# Substitutions in a minibinder against a *Paracandidimonas soli* OB-fold protein

Target, an OB-fold protein from *Paracandidimonas soli*: MSHLATPYPQPERNDFNAPMLDAWTRGELCLQQCKACHHKVYFPRLQCPECWSAELEWKTLSGRGKIVSFAIVHKHVHASFAEEAPSVFAEILLEEGWPMLARVIADPPGKVKTGMQVELVPAAQAGRFPLPTFQLRA

Starting binder: MKEKTPDEKIELLFGLVEKHKDRIEKIAKKHPSLLRHFKYLVDTLKEIVRRPEIYKNNIYWLLEDFEILIHLIQEASGENLDDILEDFREKIFN

A model of the two together, with the target as the first chain:
Amino acid sequence: MSHLATPYPQPERNDFNAPMLDAWTRGELCLQQCKACHHKVYFPRLQCPECWSAELEWKTLSGRGKIVSFAIVHKHVHASFAEEAPSVFAEILLEEGWPMLARVIADPPGKVKTGMQVELVPAAQAGRFPLPTFQLRA
Amino acid sequence: MKEKTPDEKIELLFGLVEKHKDRIEKIAKKHPSLLRHFKYLVDTLKEIVRRPEIYKNNIYWLLEDFEILIHLIQEASGENLDDILEDFREKIFN
């Protein structure tokens, strides 16, 4: 029972990740860009990793991108994901130029290829996964 | 039943990354985008370690991104990194 009750890991909402999490609740993707050096930030932060400026602004993006590389994962590090195997993990380049890492929903997982287009899954359709998730685009 | 605290996970992740980073970077050198991601995640971890009061609630997100990246590096390189993945599983989640 206790291992079946183990929840998916959850990012806890805070001041600097809330815009991204709230946007995903609305079916939108928001990521940061540095106002000083224009670096595109995909892990929510208070300071730009390139120039250390605190002047990061939130940008609403299309949620569309392409798979740069991917792996099919048969054994997850976190046990709560065991029933999700096999999963697709991907390096994604968003059409606006942000890179990010994310799970891609694909059925079957074996049809995934580099260069395929992906789109953000609305949070309600990501089910148990607590982070912005993508699916193959028709 | 007992999940490690965010502070414990940060300390363990930092140790695991320090243990394996030279090997990961060596393997990832032939895959520039993956190496850039790795350096980005390592820099992010250093910021979390430096300011845990601010960032500790993001440790779950960072753990997921490291797992993704290690699998991507393994797939692209053909190297077996299962020992690294098992080290993460055993140390952080067991």

All structures and binding changes here are computed predictions, unconfirmed by measurement.

## 1. E75M/E86Y

In the starting binder, the first baseline, Glu75 rests against target Ala71 and Glu86 grazes target Lys75. With both substitutions in, predicted affinity is lower. Met75 keeps the alanine contact, while Tyr86 finds no stable partner. Removing two acids near the target lysine may cost some attraction.

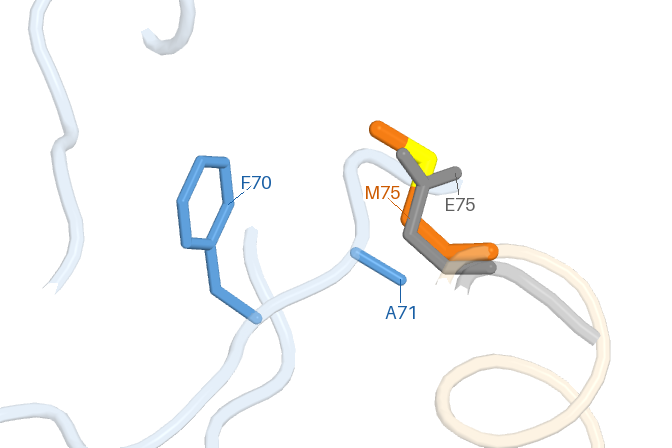
E75M near target Phe70 and Ala71, with the old side chain gray, the new one orange and target residues blue. The close-ups each come from a single predicted structure, whose polar contacts are dashed; the description keeps to bonds found in a majority of the models.

## 2. N57Y/L72F

Binder Asn57 hydrogen-bonds to target Glu12, and Leu72 sits against the target's strand residues Phe70, Ala90 and Glu91. The pair probably leaves the design binding far less tightly. Tyr57 loses the hydrogen bond. Phe72 adds target Ala71 and Phe89 but leaves Glu91, and its ring may be too bulky here.

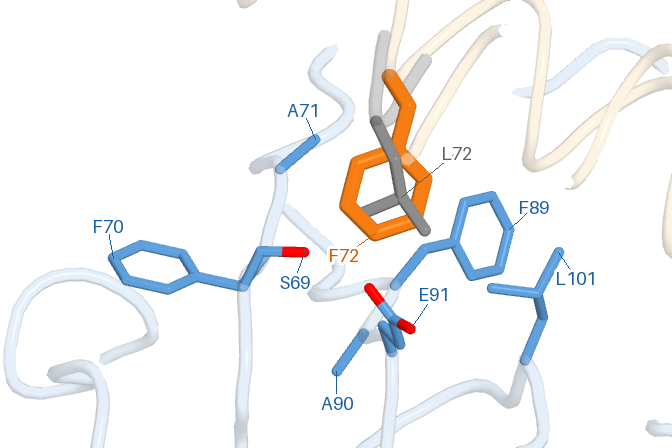
L72F among target Phe70, Ala71, Phe89 and Ala90.

## 3. H71R/E86P

Binder His71 lies against target Val73 and Phe89, while Glu86 skims target Lys75. This variant is a weaker predicted binder than the baseline. Arg71 keeps both contacts and bonds to the target Lys75 backbone, but brings positive charge near that lysine. Pro86 makes no lasting contact and may distort helix 4.

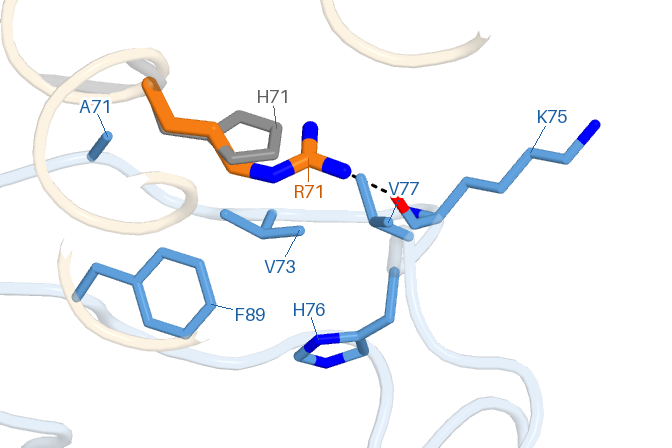
H71R beside target Val73, Lys75 and Phe89.

## 4. R51M/N58Q

Binder Arg51 brushes target Gln47; Asn58 touches target Phe16 and Phe43 and hydrogen-bonds to Asn17. The substitutions are expected to leave affinity intact. Met51 stays peripheral, and Gln58 moves its bond to the target Pro44 backbone, apparently an even trade.

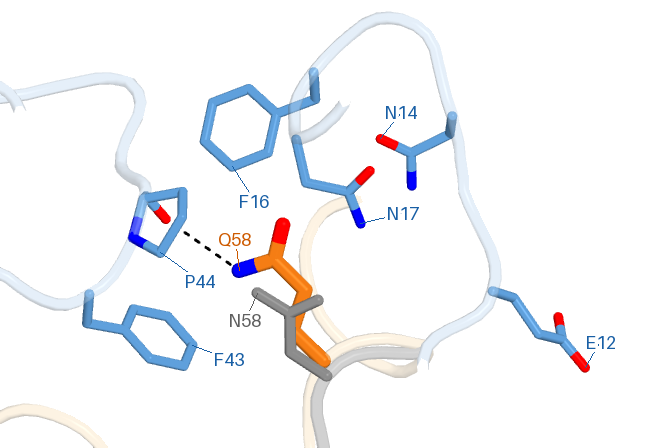
N58Q near target Phe16, Asn17, Phe43 and Pro44.

## 5. L72H/F93A

Binder Leu72 covers target Phe70, Ala90 and Glu91, and Phe93 meets target Val77 and His78. The result is a binder likely far looser than the baseline. His72 bonds to target Ser69 and the Phe89 backbone, while Ala93 loses contact. The new bonds may not repay burying a polar ring and removing an aromatic one.

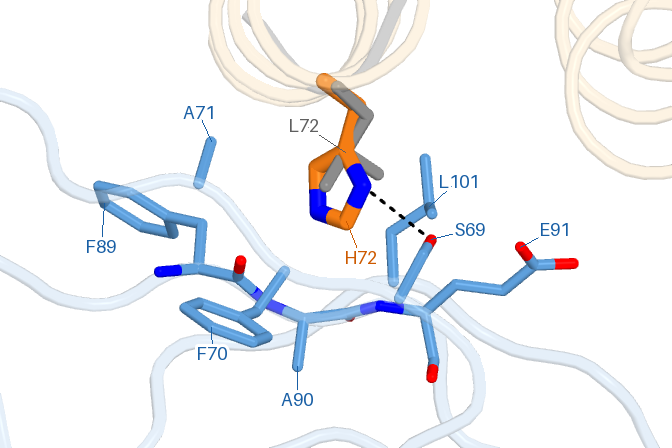
L72H among target Ser69, Phe70, Phe89 and Ala90.

## 6. D65E/I68Q

Binder Asp65 touches target Leu101, and Ile68 nestles against target Phe89, Leu101 and Ala102. Once these substitutions are in, computed affinity falls. Glu65 makes only glancing contacts. Gln68 keeps its neighbors and bonds to the target Ala102 backbone, but an amide probably suits this hydrophobic patch poorly.

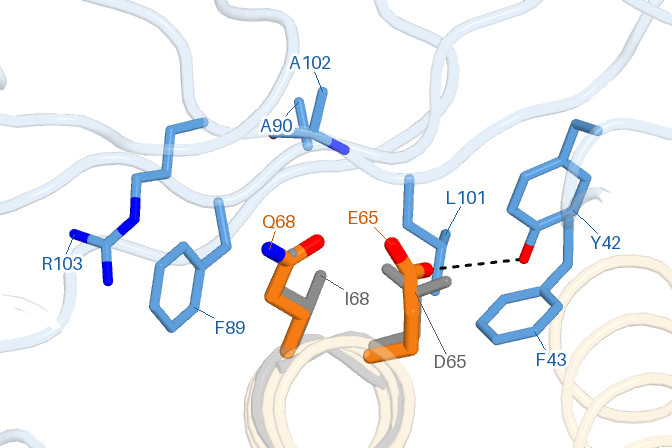
I68Q and D65E near target Tyr42, Phe89, Leu101 and Ala102.

## 7. E47D/I54V

Binder Glu47 grazes target Arg45, Gln47 and Trp52; Ile54 leans on target Phe16 and Leu46. The design probably binds just as tightly. Asp47 forms a salt bridge with target Arg45, and Val54 retains both hydrophobic partners, so the smaller side chain seems sufficient.

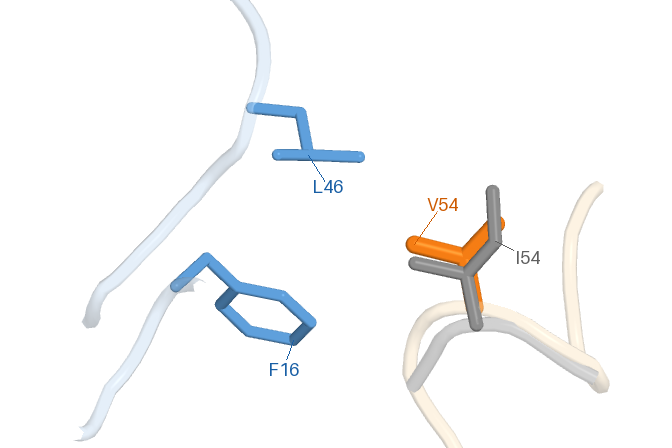
I54V against target Phe16 and Leu46.

## 8. W61F/R89K

Binder Trp61 fits against target Met20, Phe43, Pro44 and Leu131. Binder Arg89 touches target Val77 and the like-charged Lys75, and bonds to the His76 backbone. The variant matches the baseline in predicted binding. Phe61 preserves the packing, suggesting a smaller aromatic ring suffices. Lys89 keeps only target Val77, perhaps offsetting the lost bond with less repulsion.

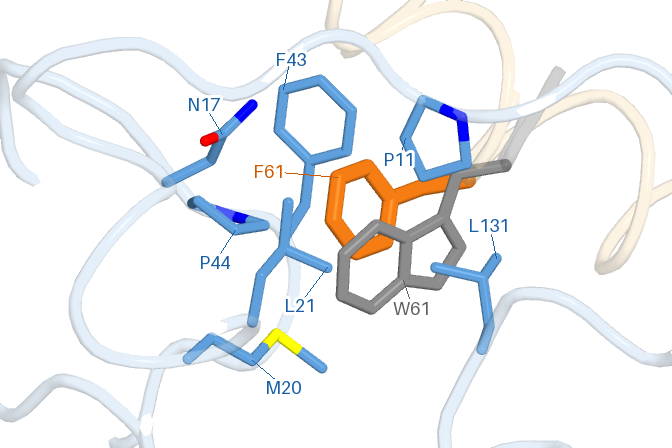
W61F among target Met20, Phe43, Pro44 and Leu131.

## 9. L72Q/R89K

Binder Leu72 contacts target Phe70, Ala90 and Glu91, while Arg89 lies along target Lys75 to Val77. These substitutions are expected to lower affinity sharply. Gln72 bonds to target Ser69 but keeps only Ala90 of the old partners. Since R89K was tolerated in design 8, suspicion falls on position 72, where leucine's size and nonpolar character both seem to matter.

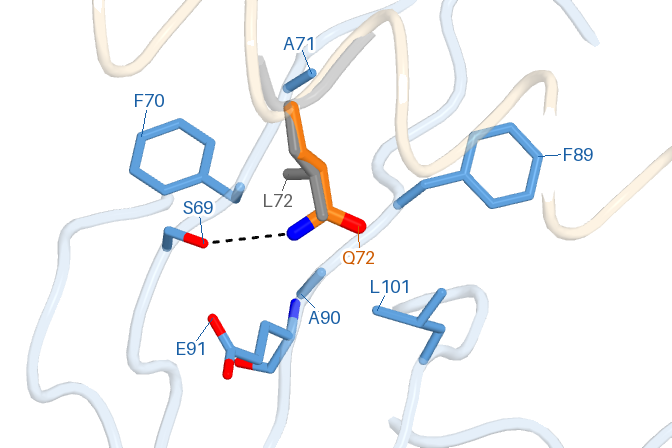
L72Q near target Ser69, Phe70, Ala90 and Glu91.

## 10. E64L/I68M

Binder Glu64 lies against target Phe129 and Leu131, and Ile68 against target Phe89, Leu101 and Ala102. The outcome is a binder likely tighter than the baseline. Leu64 adds target Tyr8, Phe81 and Pro130, while Met68 extends to target Phe129. Replacing a charge and filling out this hydrophobic surface plausibly helps, though neither substitution is tested alone. Binder His37 loses its bonds to target Tyr42 and Glu91. This design becomes the baseline.

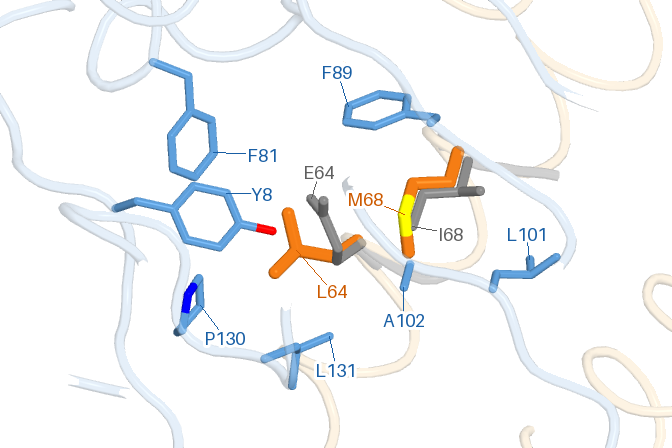
I68M and E64L among target Tyr8, Phe81, Phe89, Leu101 and Leu131.

## 11. Y60A/F93W

Binder Tyr60 touches target Pro9, and Phe93 touches target Tyr8, Val77 and His78. With the pair in place, predicted affinity is unchanged. Ala60 still reaches target Pro9, and its backbone bonds to Tyr8. Trp93 trades target Val77 for Pro9. This edge appears accommodating.

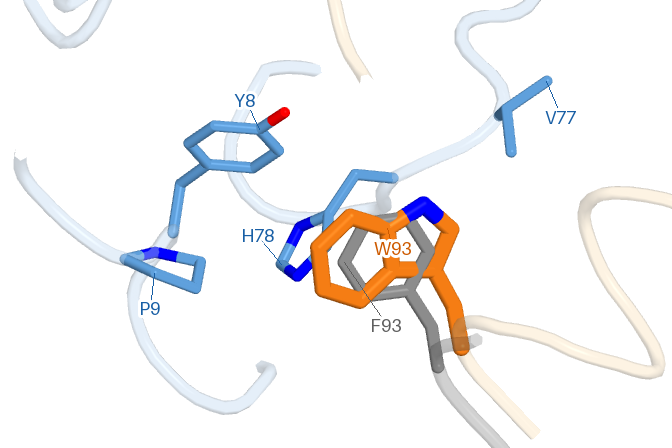
F93W near target Tyr8, Pro9, Val77 and His78.

## 12. L63Y/E67Q

Binder Leu63 skims target Tyr8; Glu67 contacts target Val77 and Phe89 and bonds to the Val77 backbone. Binding probably stays just as tight. Gln67 retains only the packing against target Val77, but Tyr63 settles against target Tyr8 and takes over the backbone bond, possibly compensating.

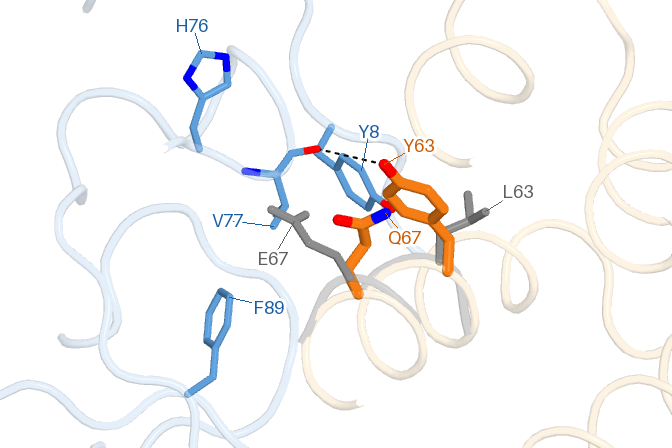
E67Q and L63Y near target Tyr8, Val77 and Phe89.

## 13. N57K/F93S

Binder Asn57 adjoins target Glu12, and Phe93 meets target Tyr8, Val77 and His78. The variant is no different from the baseline in modelled binding. Lys57 stays beside the glutamate without a salt bridge, and Ser93 disengages. The ring at 93 looks dispensable, which points toward His72 as the problem in design 5.

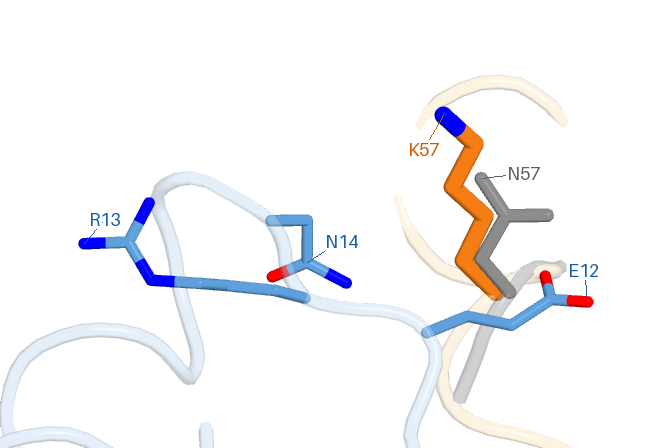
N57K beside target Glu12, Arg13 and Asn14.

## 14. E3Q/D65E

Binder Glu3 brushes target Thr6, and Asp65 now only grazes target Tyr42, Leu101 and Leu131. The pair is expected to preserve affinity. Gln3 remains marginal, Glu65 rests against target Phe43 and Leu131, and binder His37 regains its bonds. This tolerance of D65E hints that Gln68 hurt design 6, although the baselines differ.

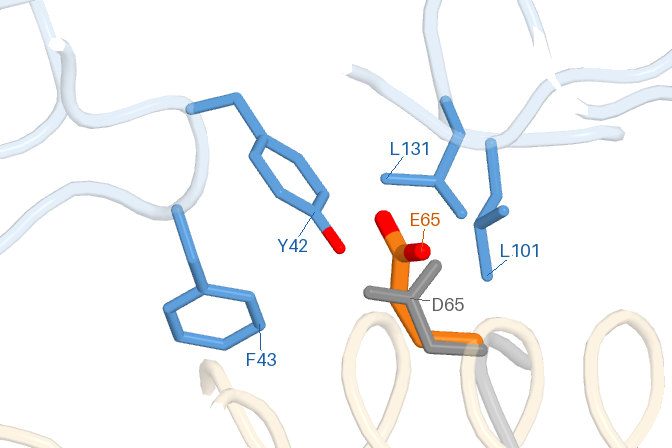
D65E among target Tyr42, Phe43, Leu101 and Leu131.

## 15. R50L/D65N

Binder Arg50 leans on target Trp52, and Asp65 lightly touches target Tyr42, Leu101 and Leu131. The resulting binder is likely tighter than the baseline. Leu50 has no stable target contact, and Asn65 makes only light ones. Binder His37 recovers its bonds, but it also did so in design 14 without benefit. The contacts do not explain the gain, though a neutral residue at 65 may be easier to bury. This design is the new baseline.

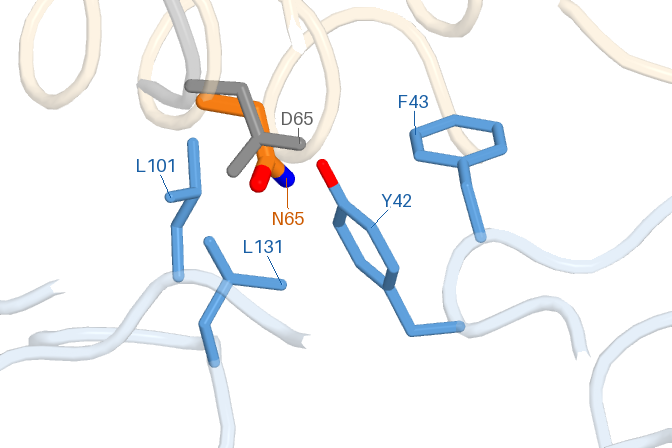
D65N among target Tyr42, Phe43, Leu101 and Leu131.

## 16. E47I/E67G

Binder Glu47 now forms a salt bridge with target Arg45; Glu67 bonds to the target Val77 backbone and contacts Val77 and Phe89. Once both are replaced, predicted affinity is much lower. Ile47 exchanges the salt bridge for contact with target Trp52. Gly67 scarcely reaches the target and may destabilize helix 3. Either could account for the drop.

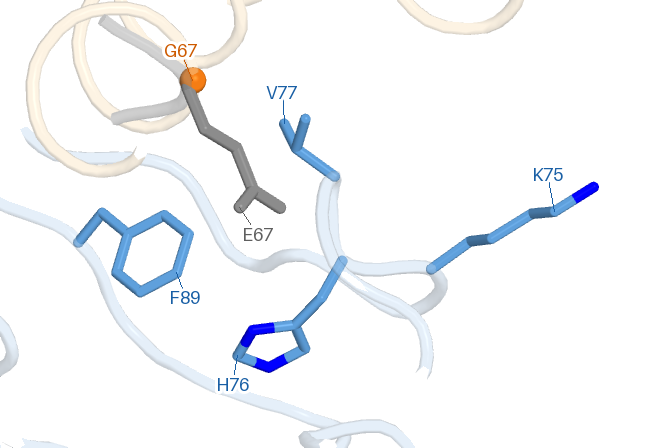
E67G near target His76, Val77 and Phe89.

## 17. K9H/L85F

Binder Lys9 grazes target Pro9, and Leu85 touches target Val77. The substitutions probably leave binding as tight as before. His9 has no lasting contact, and Phe85 meets the same valine, so its extra bulk seems to find nothing new.

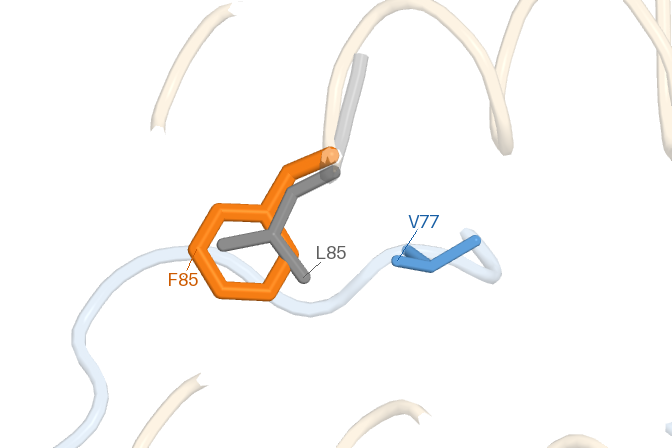
L85F beside target Val77.

## 18. Y40F/D43S

Binder Tyr40 lies against target Val41, Tyr42, Phe43 and Pro49, bonding to the Tyr42 and Phe43 backbone. Binder Asp43 forms a salt bridge with target Arg45. The variant is level with the baseline in predicted binding. Phe40 loses the bonds but keeps the packing, and Ser43 hydrogen-bonds to the arginine. The ring seems to matter more than its hydroxyl.

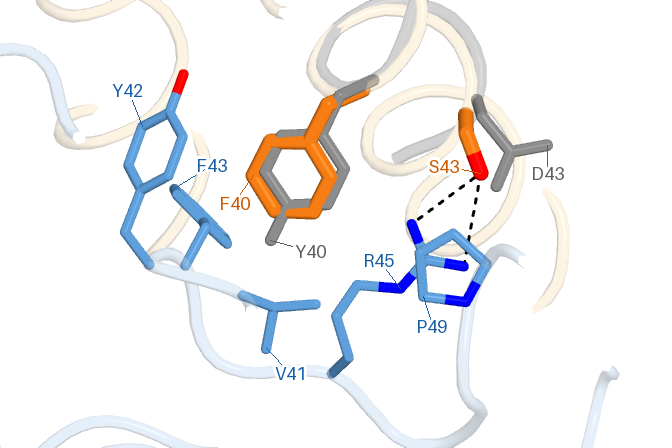
Y40F and D43S near target Tyr42, Phe43, Arg45 and Pro49.

## The resulting binder

Design 15, carrying R50L/E64L/D65N/I68M, is the best overall and is predicted to bind more tightly than the start, with a confidently modelled interface.

Final binder: MKEKTPDEKIELLFGLVEKHKDRIEKIAKKHPSLLRHFKYLVDTLKEIVLRPEIYKNNIYWLLLNFEMLIHLIQEASGENLDDILEDFREKIFN

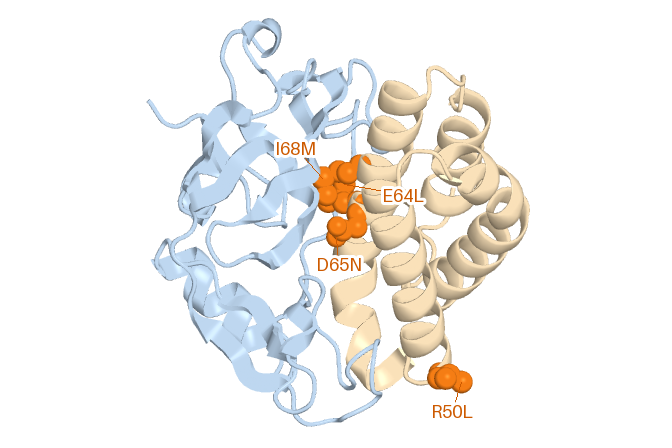
The final complex, with the target pale blue, the binder pale orange and side chains that differ from the start as orange spheres.

## What the predictions favor

The predictions favor a hydrophobic face on binder helix 3: an aromatic ring at 61 against target Met20, Phe43 and Pro44, leucine at 64 against target Tyr8, Phe129 and Leu131, and methionine at 68 against target Phe89 and Leu101. Leucine at 72, over target Phe70 and Ala90, looks least replaceable, since every design changing it fares far worse.

Around this core, they favor an aromatic ring at binder position 40, an acid at 47 facing target Arg45, and glutamate at 67 or another hydrogen bond to the target Val77 backbone. Asn65 and Leu50 are favored as a pair, while binder positions 54, 60, 85 and 93 tolerate changes in size.

Because substitutions come in pairs, individual blame is uncertain. Still, the predictions argue against polar residues at binder positions 68 and 72, a bulky ring at 72, and glycine or proline within the contacting helices. An added hydrogen bond does not appear to make up for a poorer hydrophobic fit.